# Shaping a minibinder against a Bradyrhizobium cupin domain-containing protein

Target sequence: MKMVLGIALASMLATAASAQDSPFRKELKRGDLTGTNMEIITSISELKPGDVSMRHIHHGDESYYFLEGGTIELPDGKQMPIPTGTVGLNVRDTPHGAYKVVGDKTIKLLTVHIVDKGKPLYDSPPK

Starting binder, 64 residues: VEITQDTLWKFQAALEGGKPLPTREELKEFKRAAKRARNGHLRQQARWLAREIERKLDEQEARQ

The site on this cupin protein consists mostly of strands and loops. It offers nonpolar surface at Pro23, Val52, Met54, Pro75, Ala98 and Pro125, among charged residues such as Asp21, Asp51, Arg55, Asp76, Lys100 and Lys127. All structures and outcomes here are computed, not measured. Each round modifies the working design, the best binder so far.

## Round 1: p.Gly17Ser/p.His41Arg

Binder Gly17 lies in a loop and His41 in helix 3. The starting design has no reliable placement on the target, so their contacts are unknown. If these replacements were made, binding would probably be compromised. The variant cannot be placed reliably either, leaving no contacts to explain the result, and it is dropped.

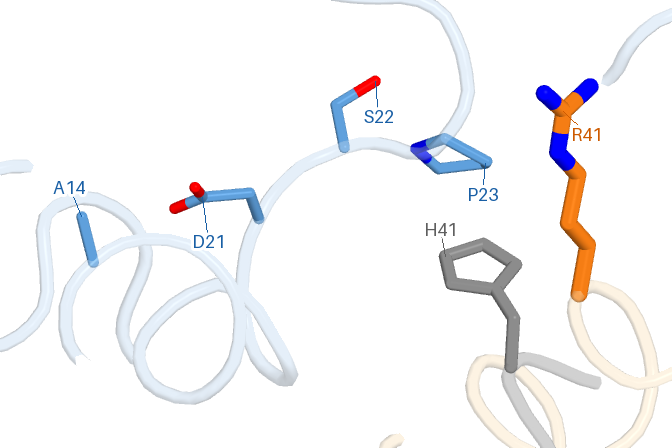
Binder p.His41Arg near target Asp21, Ser22 and Pro23, with the old side chain gray, the new one orange and target residues blue. Each close-up shows one of several predicted models, with close polar atoms joined by dashes; some don't hold up in repeat predictions, and the text doesn't count them.

## Round 2: p.Arg55Gln

The binder's own Arg55, in helix 3, also has no assignable contacts. Introducing glutamine increases predicted affinity, and this becomes the working design. The binder now settles into a pose, with Gln55 grazing target Lys127. Removing a positive charge near that lysine plausibly relieves repulsion.

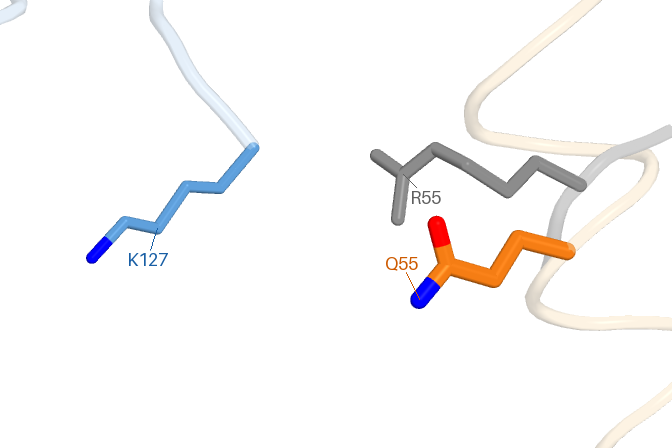
Binder p.Arg55Gln beside target Lys127.

## Round 3: p.Gln12Met/p.His41Ser

Binder Gln12, in helix 1, rests against target Met54 and Ala98. Binder His41 lies along target Gln20 through Pro23 and hydrogen-bonds to the Gln20 backbone. With both replacements in place, the binder is predicted to fall far short of the working design. Its pose becomes uncertain. Serine may be too small to cover the histidine's patch, though the two effects cannot be separated.

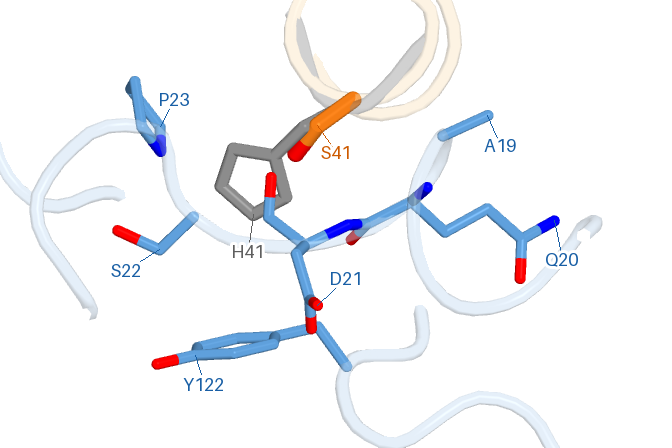
Binder p.His41Ser, overlaid on the earlier pose, near target Gln20 through Pro23.

## Round 4: p.Gln44Lys/p.Leu49Phe

In helix 3, binder Gln44 brushes target Gln20 and Tyr122 through Ser124, while Leu49 sits against target Met54. Compared with the working design, this pair produces much looser modelled binding. No dependable pose remains. Phenylalanine might crowd Met54, or the added charge might be unwelcome.

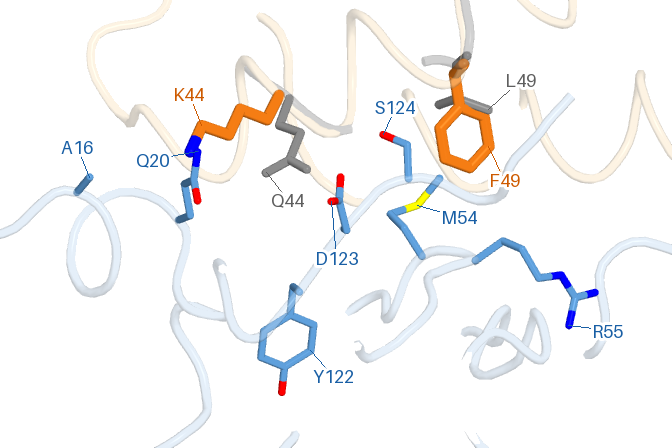
Binder p.Gln44Lys/p.Leu49Phe, overlaid on the earlier pose, near target Gln20, Met54 and Asp123.

## Round 5: p.His41Glu

Binder His41, which covers target Gln20 through Pro23, now changes alone. Bearing glutamate, the binder is expected to bind far less strongly. It loses its defined pose, possibly because a ring suited to packing gives way to a negative charge near target Asp21.

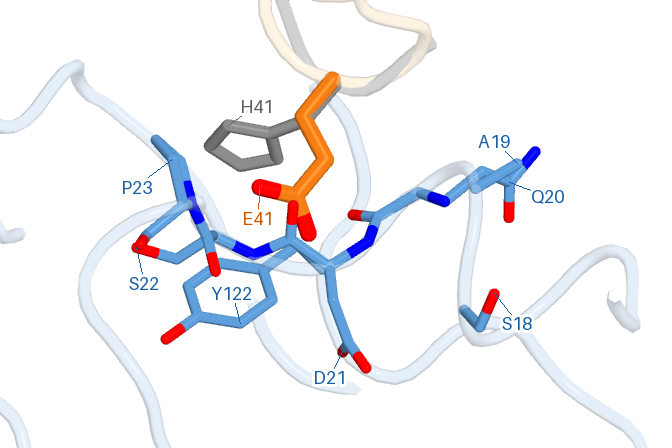
Binder p.His41Glu, overlaid on the earlier pose, near target Gln20, Asp21 and Pro23.

## Round 6: p.Gln12Trp/p.Gln45Phe

Binder Gln12 and Gln45, from helices 1 and 3, both touch target Met54, and Gln12 also meets Ala98. In silico, the variant's affinity declines sharply relative to the working design. Its placement is unresolved. Aromatic rings often pack well with methionine, but one or both may be too bulky here.

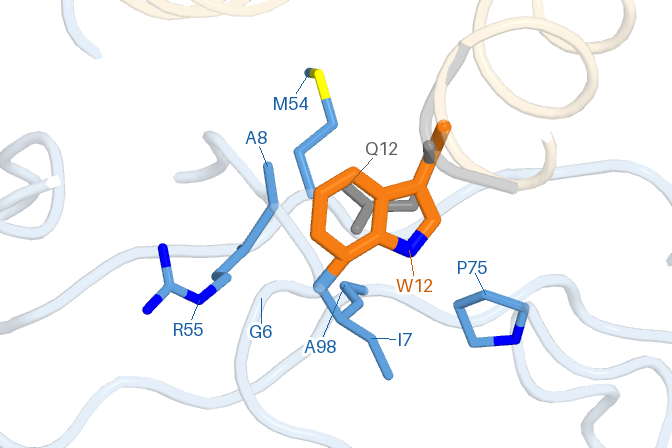
Binder p.Gln12Trp with target Met54, Arg55, Pro75 and Ala98.

## Round 7: p.Gly17Trp

Binder Gly17 makes only glancing contact with target Pro75 and Asp76. If tryptophan were put here, binding would probably be severely compromised. The model finds no convincing pose, suggesting that the loop cannot accommodate a large ring so near the target.

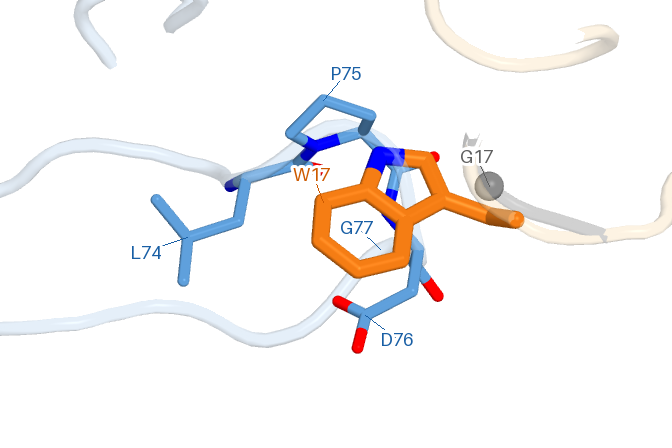
Binder p.Gly17Trp, overlaid on the earlier pose, near target Leu74 through Gly77.

## Round 8: p.Gly17Ala

The same glycine, at the edge of target Pro75 and Asp76, receives just a methyl group. Introducing alanine greatly decreases predicted affinity. The pose is again uncertain. Since small and large side chains both fare badly, the loop may need a backbone conformation that favors glycine, or may have no spare room at all.

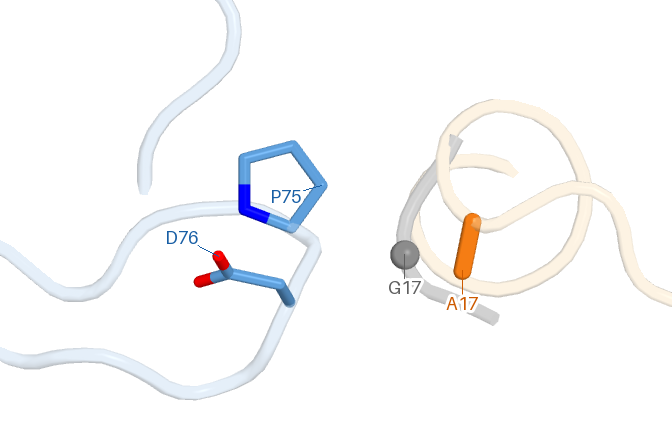
Binder p.Gly17Ala with target Pro75 and Asp76.

## Round 9: p.Gln12Tyr/p.Glu16Arg

In helix 1, binder Gln12 contacts target Met54 and Ala98, while Glu16 leans on target Pro75 and forms a salt bridge with target Arg55. With these replacements, the modelled binder appears to underperform the working design by a wide margin. No clear pose emerges. The charge reversal could turn attraction to Arg55 into repulsion, and tyrosine could overfill position 12.

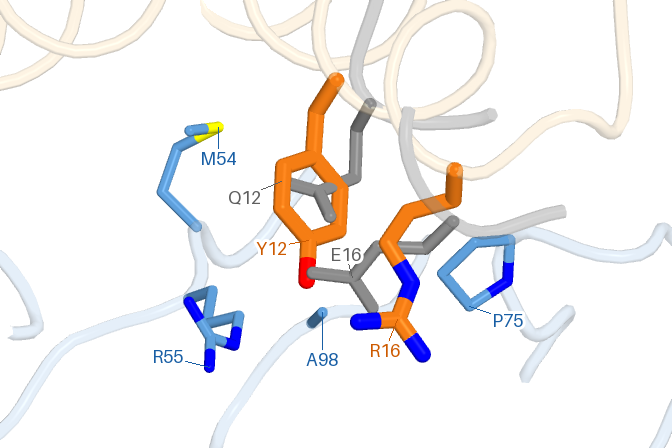
Binder p.Gln12Tyr/p.Glu16Arg with target Met54, Arg55, Pro75 and Ala98.

## Round 10: p.His41Ser/p.Ala50Asp

Binder His41 lines target Gln20 through Pro23, whereas Ala50, also in helix 3, has no consistent target partner. Against the working design, the pair produces far looser computed binding. The binder cannot be positioned with confidence. Losing the ring is again a candidate cause, although aspartate could also destabilize the helix. The working design still carries only p.Arg55Gln.

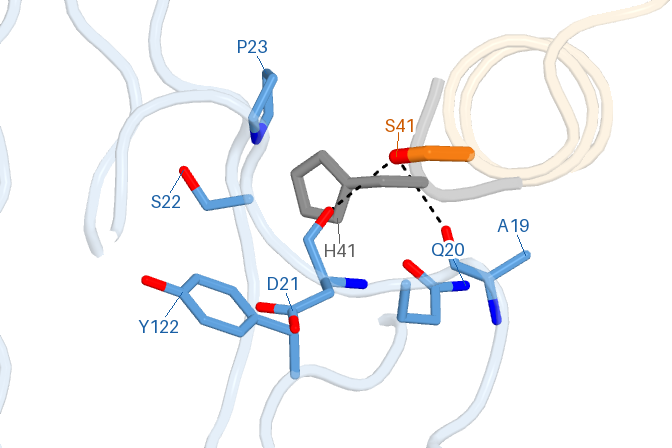
Binder p.His41Ser with target Gln20 through Pro23 and Tyr122.

## Round 11: p.Glu16Gln/p.His41Tyr

Binder Glu16 pairs with target Arg55 and touches Pro75, and binder His41 hydrogen-bonds to the target's Gln20 backbone. Bearing both replacements, the binder is predicted to bind more strongly, and both are carried forward.

Tyr41 loses the hydrogen bond but lies against target Asp21, Ser22 and Pro23. Gln16 keeps the Pro75 contact, while binder Glu52 takes over the salt bridge to target Arg55. Binder Gln5 gains a hydrogen bond to target Asp51, Trp48 shifts from target Arg55 and Pro125 to Asp123, and Leu49 leaves target Met54. The larger ring or the rearranged charge pairing may help; neither replacement is tested alone.

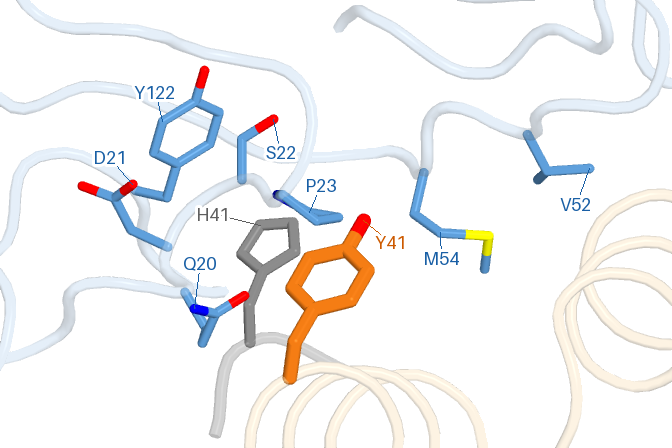
Binder p.His41Tyr with target Gln20 through Pro23, Val52 and Met54.

## Round 12: p.Gly18Ala

Binder Gly18, in the loop, skims target Pro75 and Asp76. In silico, the alanine variant's affinity declines relative to the working design, so glycine stays. Ala18 rests on target Asp76 and binder Gln44 on target Gln20, but Tyr41 loses target Ser22. The added contacts may come at the price of a poorer overall fit.

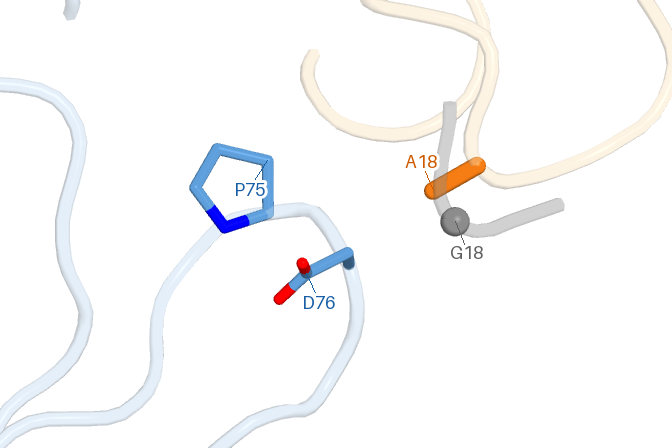
Binder p.Gly18Ala with target Pro75 and Asp76.

## Round 13: p.Glu52Asp/p.Gln55Leu

In helix 3, binder Glu52 bridges to target Arg55, and binder Gln55 lies against target Lys127. If both were replaced in this way, binding would probably be improved, so the pair joins the working design. Asp52 keeps the salt bridge, Leu55 stays against Lys127, and binder Trp48 regains target Pro125. The shorter acid may draw the helix closer, or leucine may better suit the lysine's hydrocarbon stem.

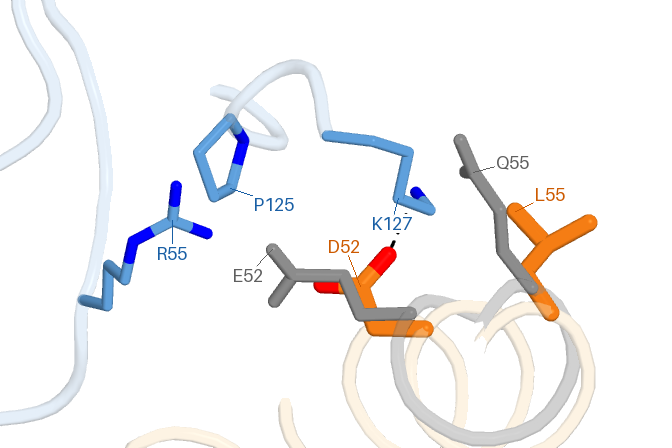
Binder p.Glu52Asp/p.Gln55Leu with target Arg55, Pro125 and Lys127.

## Round 14: p.Tyr41His/p.Trp48Phe

Binder Tyr41 covers target Asp21 through Pro23, and Trp48, further along helix 3, covers target Asp123 through Pro125. Introducing the smaller rings steeply decreases predicted affinity. No trustworthy pose results. Histidine supports a pose in an earlier design, which casts suspicion on losing tryptophan's broad surface without proving it responsible.

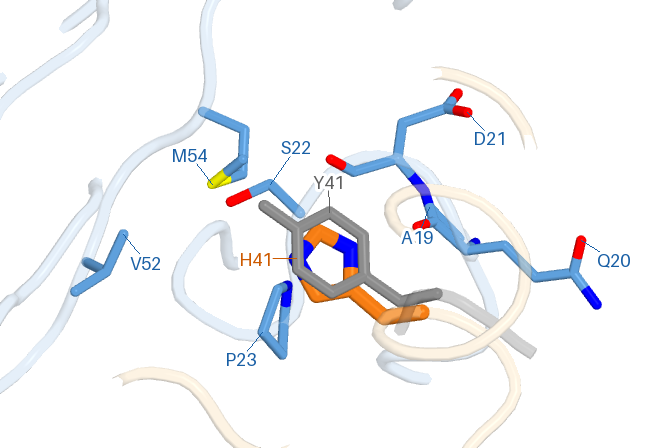
Binder p.Tyr41His with target Gln20 through Pro23.

## Round 15: p.Tyr41Arg/p.Trp48Phe

The same two binder rings, against the target's Pro23 and Pro125 stretches, change again. With arginine and phenylalanine in place, the binder is predicted to trail the working design badly. Its placement is uncertain. The shared p.Trp48Phe could explain both rounds, but each also removes Tyr41. Both rings are retained.

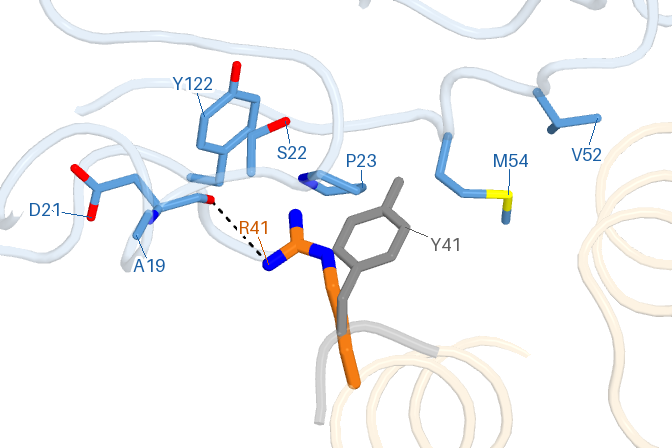
Binder p.Tyr41Arg with target Asp21, Ser22, Pro23 and Tyr122.

## Round 16: p.Gln12Met/p.Lys56Asp

Binder Gln12 touches target Met54 and Ala98, while Lys56 in helix 3 has no lasting target contact. Compared with the working design, the pair produces tighter predicted binding and is kept. Met12 holds both contacts and adds target Pro75, and Asp56 forms a salt bridge with target Lys127. Flexible nonpolar packing and charge complementarity may each contribute. Methionine's acceptance here also points toward serine as the problem in round 3, though the background differs.

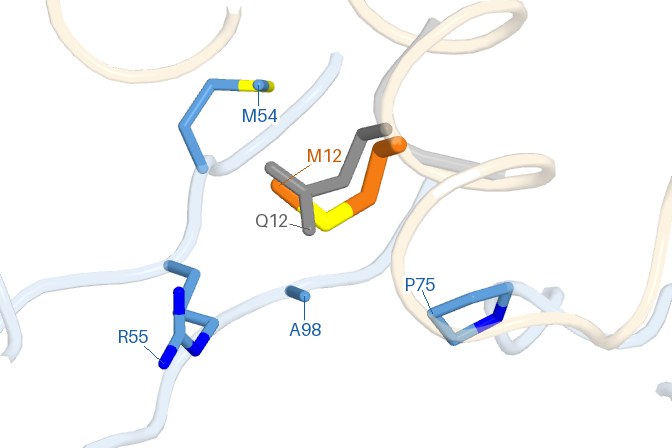
Binder p.Gln12Met with target Met54, Pro75 and Ala98.

## Round 17: p.Gln16Glu/p.Asp52Gln

Binder Gln16 rests on target Pro75, while Asp52 bridges to target Arg55 and touches Lys127. Bearing these replacements, the binder is expected to bind much less strongly, and they are dropped. Glu16 now pairs with Arg55 and Gln52 still meets Lys127. However, binder Trp48 loses target Asp123, and Arg51 loses hydrogen bonds to target Ser124 and the Pro125 backbone. A bridge from position 52 may secure helix 3 in a way that one from position 16 cannot.

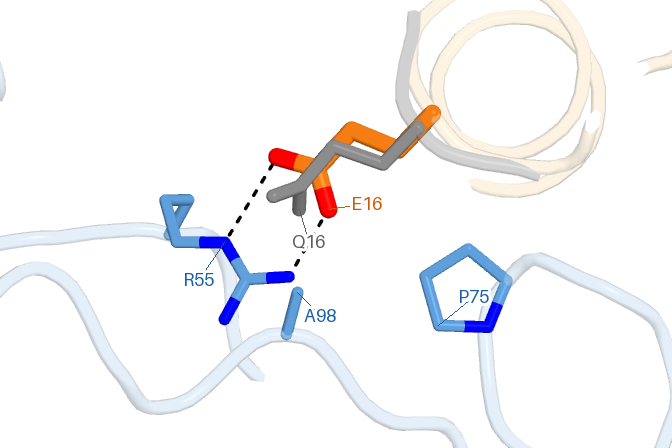
Binder p.Gln16Glu with target Arg55, Pro75 and Ala98.

## What the target wants

The best design comes from round 16 and carries p.Gln12Met/p.Glu16Gln/p.His41Tyr/p.Glu52Asp/p.Arg55Leu/p.Lys56Asp. It has a confidently modelled interface and far better predicted binding than the start.

Final sequence: VEITQDTLWKFMAALQGGKPLPTREELKEFKRAAKRARNGYLRQQARWLARDIELDLDEQEARQ

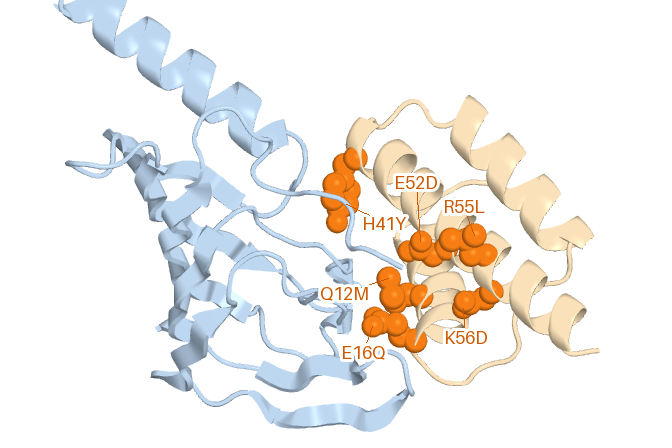
The final complex, with the target pale blue, the binder pale orange and side chains that differ from the start as orange spheres.

On binder helix 1, the predictions favor flexible, nonpolar Met12 against target Met54, Pro75 and Ala98, with neutral Gln16 beside it. Untested binder positions also line the interface: Gln5 hydrogen-bonds to target Asp51 and the Val52 backbone, Asp6 pairs with target Lys100, and Leu8 touches target Met54. Binder Trp9 hydrogen-bonds to target Glu73 and nestles among Val52, Leu74, Pro75 and Ala98 through Lys100.

On helix 3, the favored design sets aromatic Tyr41 and Trp48 against the target's Pro23 and Pro125 loops, with Arg51 hydrogen-bonding to the latter, and Gln45 and Leu49 against target Met54. Acidic Asp52 and Asp56 meet target Arg55 and Lys127, and nonpolar Leu55 lies against that lysine.

The predictions disfavor replacing binder Gly17 or Gly18, or putting glutamate at position 41. Less certainly, because the replacements come in pairs, they argue against serine or arginine at 41, a smaller ring at 48, new aromatic bulk around target Met54, a positive charge at binder position 16, and moving the acid from 52 to 16.